# Side-chain replacements in a minibinder against endolysin

The starting design was an 88-residue minibinder that lay against endolysin, an enzyme that degrades bacterial cell walls, through its N-terminal loop and first two helices.

Target sequence: MMQISSNGITRLKREEGERLKAYSDSRGIPTIGVGHTGKVDGNSVASGMTITAEKSSELLKEDLQWVEDAISSLVRVPLNQNQYDALCSLIFNIGKSAFAGSTVLRQLNLKNYQAAADAFLLWKKAGKDPDILLPRRRRERALFLS

Starting binder sequence: QRYSNDEEGGIYEPKDPAEPALVYIDIFLEYIQKRQTKNIRLLIKVLKNEGLFDEAIKQAQKQLDSGKVSEERARLLIEMLRILKANQ

Computed backbone of the complex, before any changes:
């Protein structure tokens, strides 16, 4: 079975941001690593907790399991590693439900890889900013096509 | 980079056909500028399959008629419209 590459992990950390010391996100949720809110070695994330970069990568790989499961269940065509890593980054950001109904998936399952890559750019809006995610989508599209 | 589908506005694929048409116009113009003929043919099929073909023509014509685009973009839009109308 395919899994995200180490390059894919590195890229995703850059897109999402990584913090090795626990913090509260904008909703007050204790968070560490790359958006991780689950347990760390059996302990809930709490103020003062720290992790290594290696542990952060380990947690991210665990937290990507639902993303990789979504790809395995929804994508019915061959993917190379760069395409796989790009999809991981997109799905981690937009969610499984959004991906399942997306033009990206629809075109991908027709083996229209260029059209699938182009459709990443549709996912550019967040909150009140119509284009805030467009630079990220362009980087993901470039990876998919490389 | 803290975004989720649960926030106001969320992360959405556009639902108003004008919004995706505008995204595809920019891609189409890039393909024309780079002379990527195979990708142009594919994009025409995508526009038809996604029900965006007529909307793309409409929005491209609107940009051209506005008089607010650069001379270079105007030339690309004219070529795009010629190509799309030939494929109706």
């Amino acid at each position: 079975m395919m899994q995200i590459s180490s390059n894919g992990i590195t890229r995703l950390k850059r897109e999402e941001g990584e913090r090795l010391k626990a913090y509260s996100d904008s909703r007050g949720i204790p968070t560490i690593g790359v958006g991780h809110t689950g347990k760390v070695d059996g302990n809930s994330v709490a103020s003062g907790m720290t992790i290594t970069a290696e542990k952060s990568s380990e947690l991210l790989k665990e937290d990507l399991q639902w993303v990789e499961d979504a790809i395995s269940s929804l994508v019915r065509v061959p993917l190379n590693q760069n395409q796989y890593d790009a999809l991981c980054s997109l799905i981690f950001n937009i969610g499984k439900s959004a991906f399942a109904g997306s033009t990206v998936l629809r075109q991908l399952n027709l083996k229209n890889y260029q059209a699938a890559a182009d459709a990443f750019l549709l996912w550019k809006k967040a909150g009140k900013d119509p284009d805030i995610l467009l630079p990220r989508r362009r980087r993901e599209r470039a990876l998919f096509l490389s | 980079q803290r975004y989720s589908n649960d926030e106001e506005g969320g992360i959405y694929e556009p639902k108003d056909p004008a919004e995706p048409a505008l995204v595809y116009i920019d891609i189409f113009l890039e393909y024309i500028q780079k002379r990527q003929t195979k990708n142009i043919r594919l994009l025409i099929k995508v526009l038809k399959n996604e029900g965006l073909f007529d909307e793309a023509i409409k929005q491209a014509q609107k940009q051209l008629d506005s008089g607010k685009v650069s001379e270079e973009r105007a030339r690309l839009l004219i070529e795009m419209l010629r190509i799309l109308k030939a494929n109706q």

All structures and outcomes described here were predicted computationally, and none was tested experimentally.

In the binder's loop, Tyr3 and Ile11 made nonpolar contacts around target Leu133, and Glu13 hydrogen-bonded to target Thr103. Binder Pro14, Val23, Tyr24 and Ile27 covered the target surface around Leu121 and Leu122. Binder Tyr31, Asn39 and Leu42 gathered at target Gln114, while binder Glu50 formed a salt bridge with target Arg106. Each candidate was made from the incumbent, the best design up to that point, and compared with it.

## R2E and Y31R

Combining R2E in the loop with Y31R in helix 1 was predicted to weaken binding greatly. Arg2 had lacked a steady partner, whereas Tyr31 had hydrogen-bonded to target Gln114 and Asp118. The candidate could not be placed reliably, and neither replacement could be singled out.

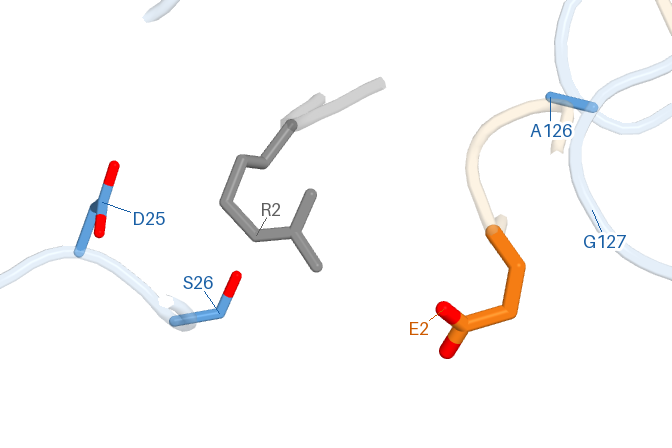
R2E overlaid on the earlier pose near target Asp25, Ser26 and Ala126, with the old side chain gray, the new one orange and target residues blue. Throughout, dashed lines are the polar contacts of just the one model drawn; some don't hold up in repeat predictions, and the text doesn't count them.

## Y12Q and Y24R

The candidate carrying Y12Q and Y24R scored far below the incumbent. Loop residue Tyr12 had only grazed the target, but Tyr24 in helix 1 had rested on target Leu122. No dependable pose emerged, possibly because a charged arginine suited that leucine surface poorly.

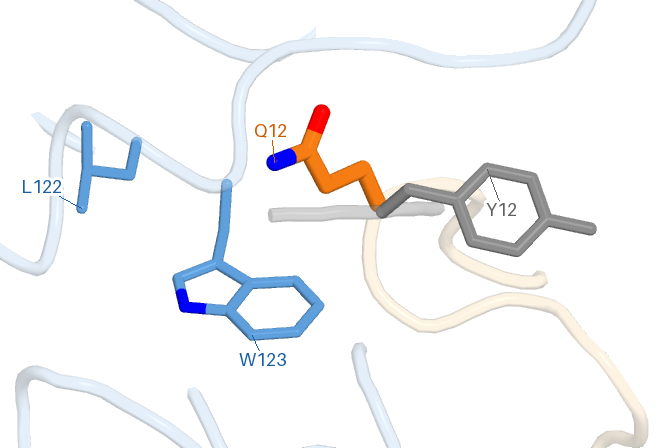
Y12Q beside target Leu122 and Trp123.

## R2Q, E7R and I27T

Predicted affinity fell steeply with R2Q, E7R and I27T, and the binder's placement became uncertain. The loop residues had made little contact, whereas Ile27 in helix 1 had lain against target Asp118 and Leu121. A smaller, more polar threonine may have covered that patch less well.

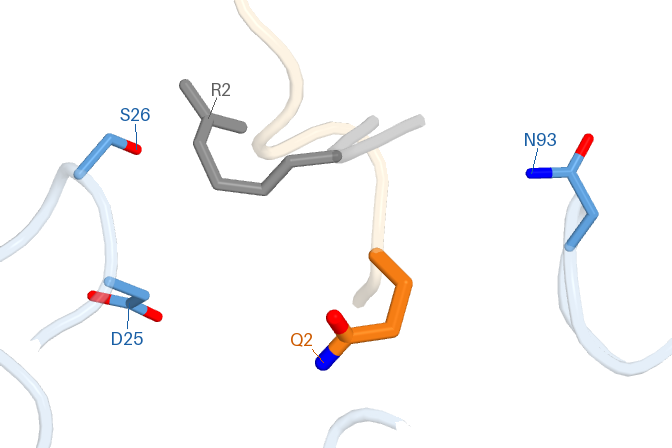
R2Q superimposed on the earlier pose near target Asp25, Ser26 and Asn93.

## Q1V and V46F

Q1V with V46F was predicted to strengthen binding, and this candidate became the incumbent. In helix 2, Val46 had scarcely reached target Gln107 and Ala115; Phe46 packed against both and against Thr103. Binder position 1 still had no steady contact, and Ile11 lost its packing with target Asn93. The larger ring was thus the likelier source of the gain, although it was not tested alone.

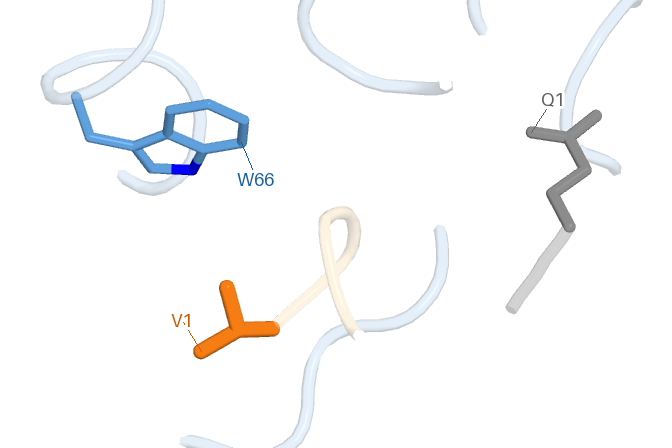
Q1V near target Trp66, with the old binder laid onto the new pose.

## Y31F and F46V

A large predicted loss followed Y31F and F46V, with no reliable pose. The reversion removed the ring lying on target Thr103, Gln107 and Ala115, while Phe31 lacked the hydroxyl needed for tyrosine's hydrogen bonds to target Gln114, Asp118 and Arg141. Because the starting design had docked with Val46, the loss of polarity at position 31 probably contributed.

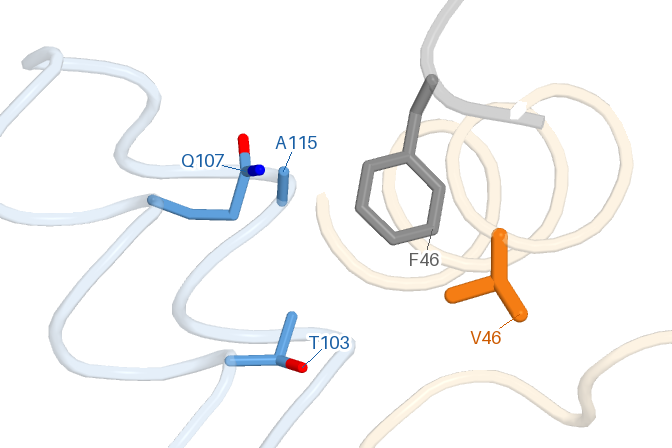
F46V overlaid on the earlier pose beside target Thr103, Gln107 and Ala115.

## D6S, E8A and F46Y

With D6S, E8A and F46Y, the candidate scored far below the incumbent. The pose shifted, Ser6 lost the aspartate's salt bridge to target Arg27, and position 8 remained without a steady partner. Tyr46 kept contact with target Thr103 and Gln107 but not Ala115, suggesting that a hydroxyl fitted poorly beside that small nonpolar residue.

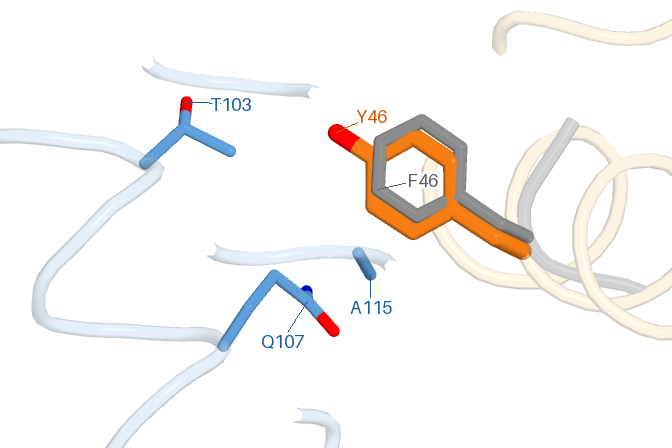
F46Y with target Thr103, Gln107 and Ala115.

## Y12H and Y31K

Predicted affinity rose with Y12H and Y31K, and both were carried forward. Lys31 exchanged the tyrosine's hydrogen bonds for a salt bridge to target Asp118, despite lying near the positive target Arg141, and binder Asn39 gained a hydrogen bond to target Gln114. His12 gave up packing on target Ala98 and only brushed Trp123. The new polar contacts offered the more plausible explanation.

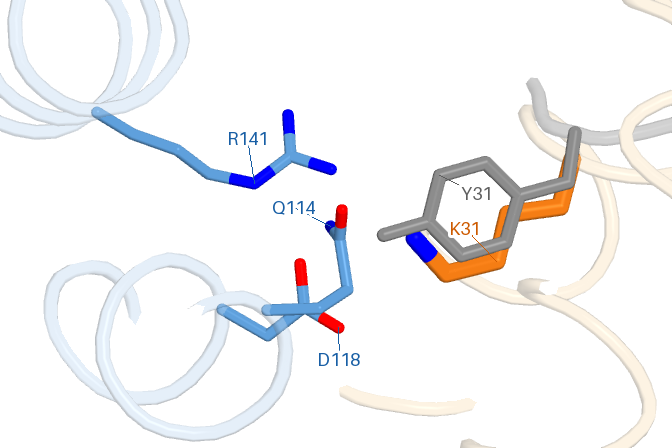
Y31K among target Gln114, Asp118 and Arg141.

## R2H and I27Y

R2H together with I27Y brought a large predicted loss and left the pose unresolved. Arg2 had made only glancing contacts, including with target Phe92 and Asn93. Tyrosine may have been too bulky for the space Ile27 occupied against target Asp118 and Leu121.

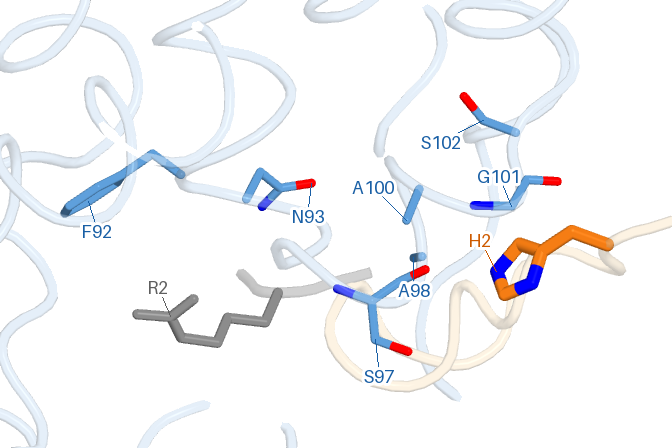
R2H superimposed on the earlier pose near target Phe92, Asn93 and Ala98.

## R2E, E19A and N39R

The combination of R2E, E19A and N39R was predicted to weaken binding severely. It reversed a loop charge, removed the helix 1 carboxylate paired with target Lys125, and put a long cation where Asn39 of helix 2 had hydrogen-bonded to target Gln114. Any of these might explain why no convincing complex formed.

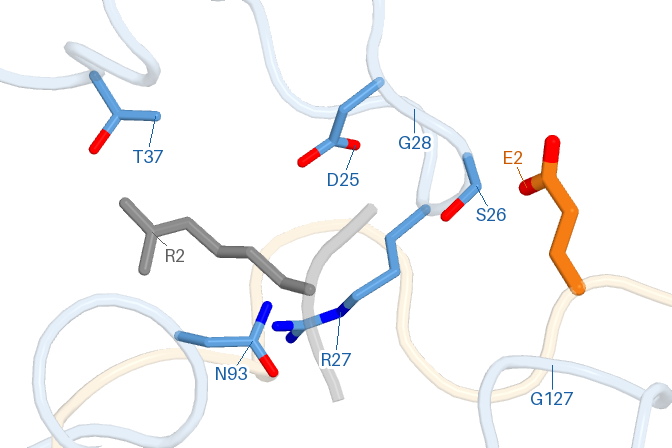
R2E overlaid on the earlier pose near target Asp25, Arg27 and Asn93.

## I11R and I27Q

Predicted affinity dropped sharply with I11R and I27Q, and the binder found no settled position. Ile11 had by then only skimmed target Ile94 and Ala98, while Ile27 still sat against target Asp118 and Leu121. Both changes replaced hydrocarbon with polar groups, and the result was consistent with a preference for isoleucine at position 27.

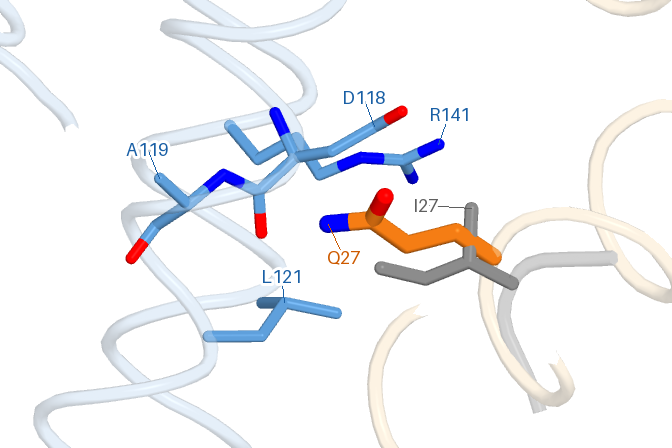
I27Q laid onto the earlier pose beside target Asp118, Leu121 and Arg141.

## P20V and L43E

P20V with L43E left predicted affinity essentially unchanged, so the incumbent stayed. Val20 in helix 1, like proline, hardly reached target Leu122, and Glu43 in helix 2 brought a negative charge near target Asp118. New contacts elsewhere, binder Val1 on target Trp66 and a salt bridge from binder Arg2 to target Glu16, may have offset that repulsion.

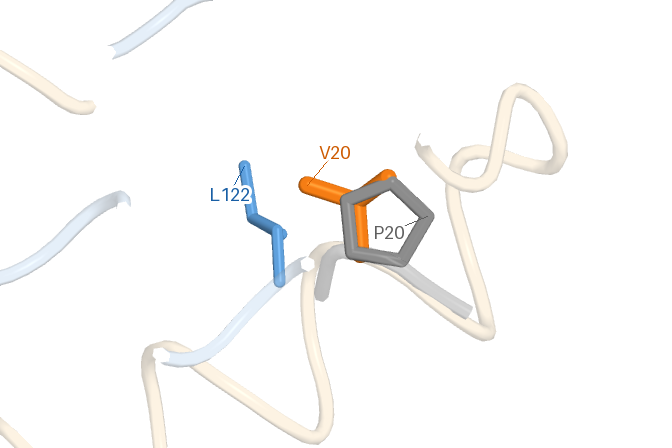
P20V next to target Leu122.

## V1I, E7D and E13D

The candidate bearing V1I, E7D and E13D scored far below the incumbent. In a shifted pose, position 1 lost a backbone hydrogen bond to target Asn93, and position 7 lost its salt bridge to target Lys128. Asp13 still lay against target Trp123 but lacked the glutamate's hydrogen bonds to it and to Thr103. Aspartate keeps the charge but is one methylene shorter, so reach probably mattered.

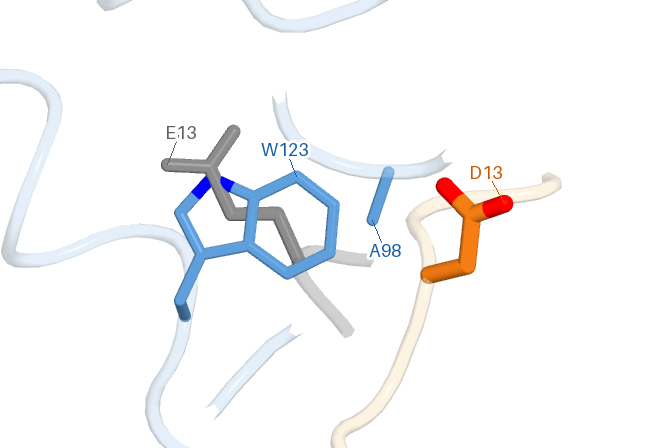
E13D near target Ala98 and Trp123, with the old binder placed on the new pose.

## D6Y and L43V

D6Y and L43V produced a large predicted loss, without a trustworthy pose. Asp6 in the loop had only grazed target Gly127, as had Leu43 target Asp118. These faint contacts did not explain the result.

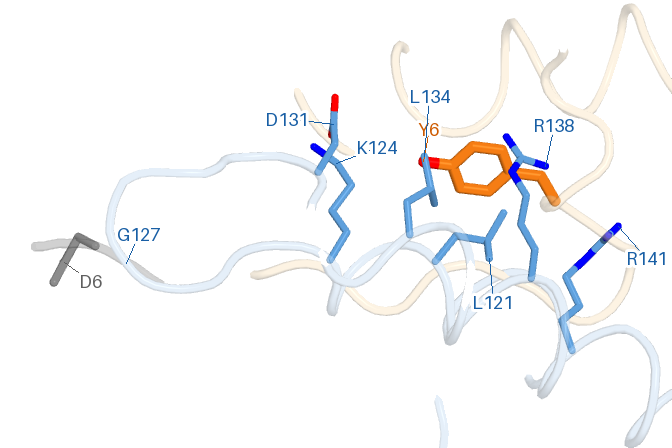
D6Y overlaid on the earlier pose near target Lys124, Gly127 and Asp131.

## R2K and P14A

Binding was predicted to weaken greatly with R2K and P14A. The pose shifted, yet both positions made only light contacts before and after, with position 14 staying by target Leu122. Proline restricts the backbone, so its removal may have loosened the loop beside binder Glu13, but the contacts alone gave no explanation.

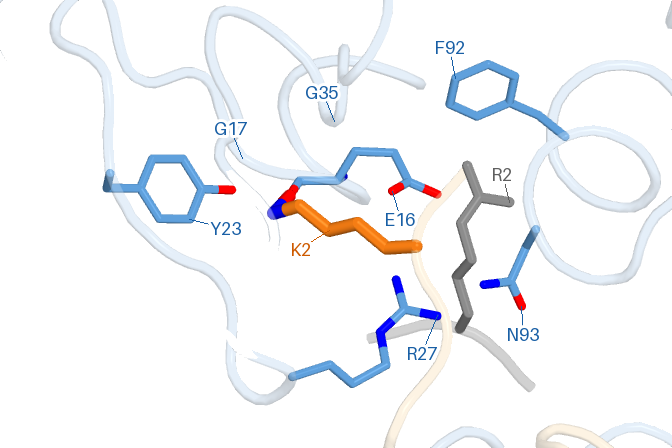
R2K near target Glu16, Gly35 and Phe92.

## Y3Q, E7Y and E13Q

Y3Q, E7Y and E13Q together scored far below the incumbent, and the binder adopted a different pose. Gln3 lost the tyrosine's packing against target Ile94, Trp123, Lys125 and Leu133, while Tyr7 lay on target Trp66 instead of pairing with Lys128. Gln13 left target Thr103 and Trp123 for a backbone hydrogen bond to Arg27. Removing both aromatic and charged anchors probably released the loop.

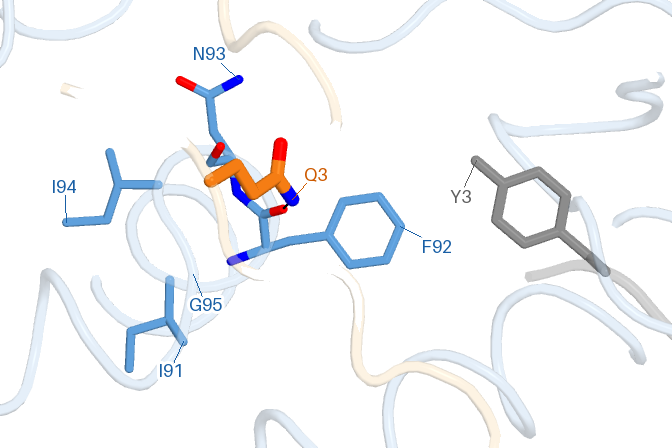
Y3Q near target Asn93, Ile94 and Gly95, with the old binder laid onto the new pose.

## E13K and P20Y

A steep fall in predicted affinity accompanied E13K and P20Y, and no pose was well supported. Lysine's side chain cannot accept hydrogen bonds as Glu13 could at target Thr103 and Trp123. That seemed the likelier cause, since Pro20 had made little contact with target Leu122, although tyrosine's bulk could also have interfered.

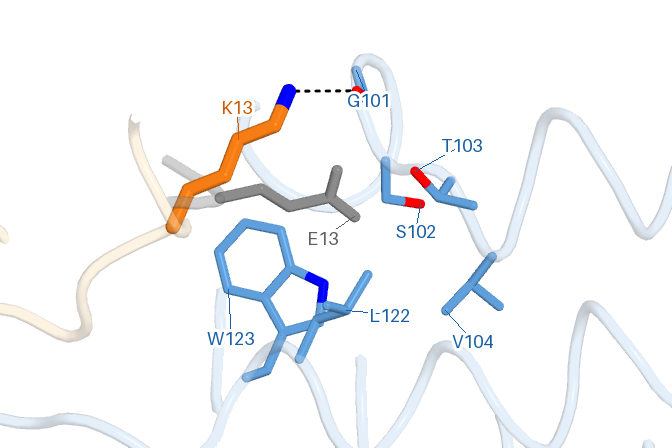
E13K beside target Thr103, Leu122 and Trp123.

## S4R, P20I and R35G

The candidate with S4R, P20I and R35G scored above the incumbent and replaced it. Ser4 had shared a backbone hydrogen bond with target Lys125; in a shifted pose, Arg4 hydrogen-bonded to the backbone of target Gly35 and lay against Phe92. Binder Tyr3 and Asn5 gained backbone hydrogen bonds to target Asn93. Ile20 only brushed target Leu122, and binder position 35 still had no steady contact, so arginine's long reach and the repositioned loop plausibly supplied the gain.

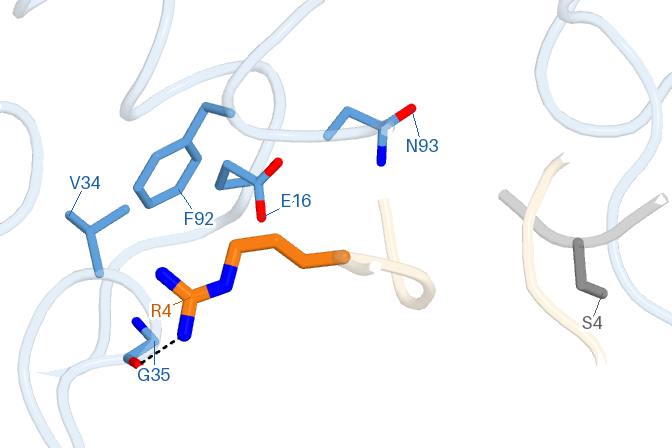
S4R near target Gly35, Phe92 and Asn93, with the old binder superimposed on the new pose.

## E8D and K31E

E8D with K31E scored about level with the incumbent and was not kept. Loop position 8 stayed peripheral. Lys31 had paired with target Asp118 while lying near the like-charged Arg141, and Glu31 did the reverse, apparently an even trade. Binder Glu30 switched its salt bridge from target Arg141 to Arg138, and binder Asn39 lost its hydrogen bond to target Gln114.

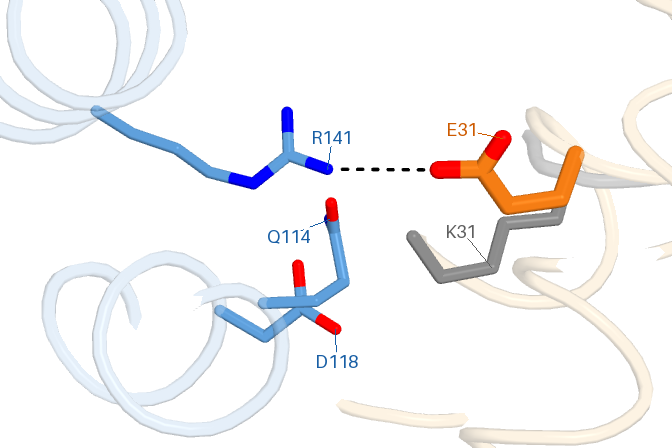
K31E with target Gln114, Asp118 and Arg141.

## N5L, P14W and K31Y

N5L, P14W and K31Y were predicted to weaken binding substantially. Leu5 lost the backbone hydrogen bond to target Asn93, and Trp14 scarcely met target Leu122, where proline had packed. Tyr31 recovered hydrogen bonds to target Gln114 and Asp118 in place of the salt bridge, but binder Glu13 and Asn39 lost theirs to target Trp123 and Gln114, respectively. Since earlier incumbents had accommodated Tyr31, disruption of the loop was the more probable cause.

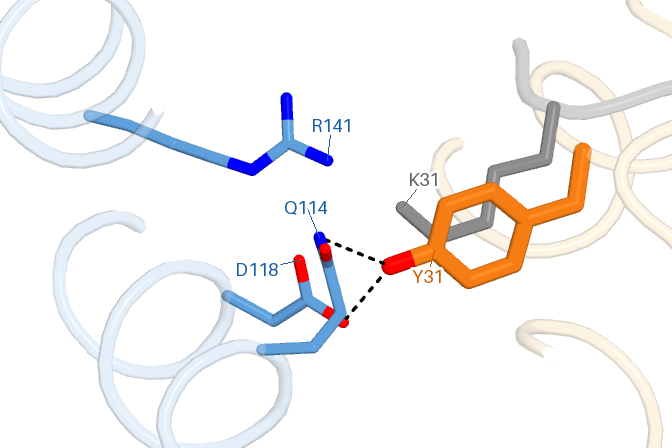
K31Y beside target Gln114, Asp118 and Arg141.

## The final design: Q1V, S4R, Y12H, P20I, Y31K, R35G and V46F

The best design was the candidate that introduced S4R, P20I and R35G, retaining Q1V, V46F, Y12H and Y31K. It scored far above the starting design, and its interface was predicted with confidence.

Final binder sequence: VRYRNDEEGGIHEPKDPAEIALVYIDIFLEKIQKGQTKNIRLLIKFLKNEGLFDEAIKQAQKQLDSGKVSEERARLLIEMLRILKANQ

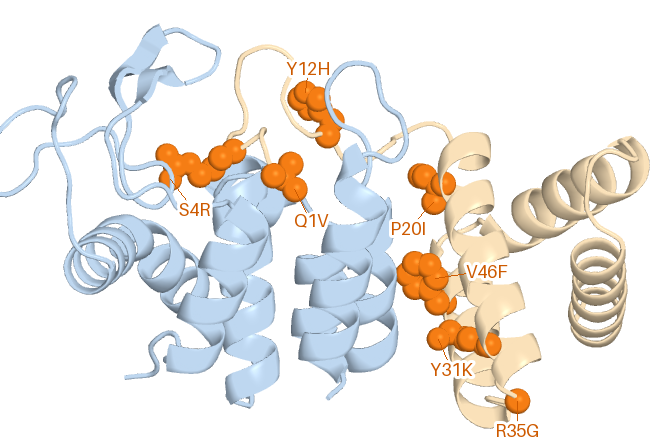
The final complex, with the target pale blue, the binder pale orange and side chains that differ from the start as orange spheres.

## What the predictions favored

Every candidate combined replacements, so preferences at single positions remain inferences. In the binder's loop, the predictions favored a full-length glutamate at position 13 to reach target Thr103 and Trp123, followed by proline at 14. They also favored an aromatic residue at 3, a hydrophobic one at 11 and arginine at 4, with backbone hydrogen bonds from positions 3 and 5 to target Asn93.

On helix 1, Val23, Tyr24 and Ile27 supplied nonpolar cover for the patch around target Leu121 and Leu122. Binder position 31 suited a side chain able to pair with target Asp118 or Arg141: lysine and glutamate both served, although arginine fared badly alongside R2E. On helix 2, the favored arrangement placed Phe46 against target Thr103, Gln107 and Ala115, and binder Asn39 at target Gln114. Binder Glu30 and Glu50, never varied, formed salt bridges with target Arg141 and Arg106.

The predictions argued against shortening, neutralizing or reversing the charge of binder Glu13, replacing Pro14, putting a charge at 24 or a polar or bulky residue at 27, and shrinking or hydroxylating Phe46. Every candidate that replaced binder Arg2 also scored far lower, so sparse contact did not guarantee that a position was safe to change.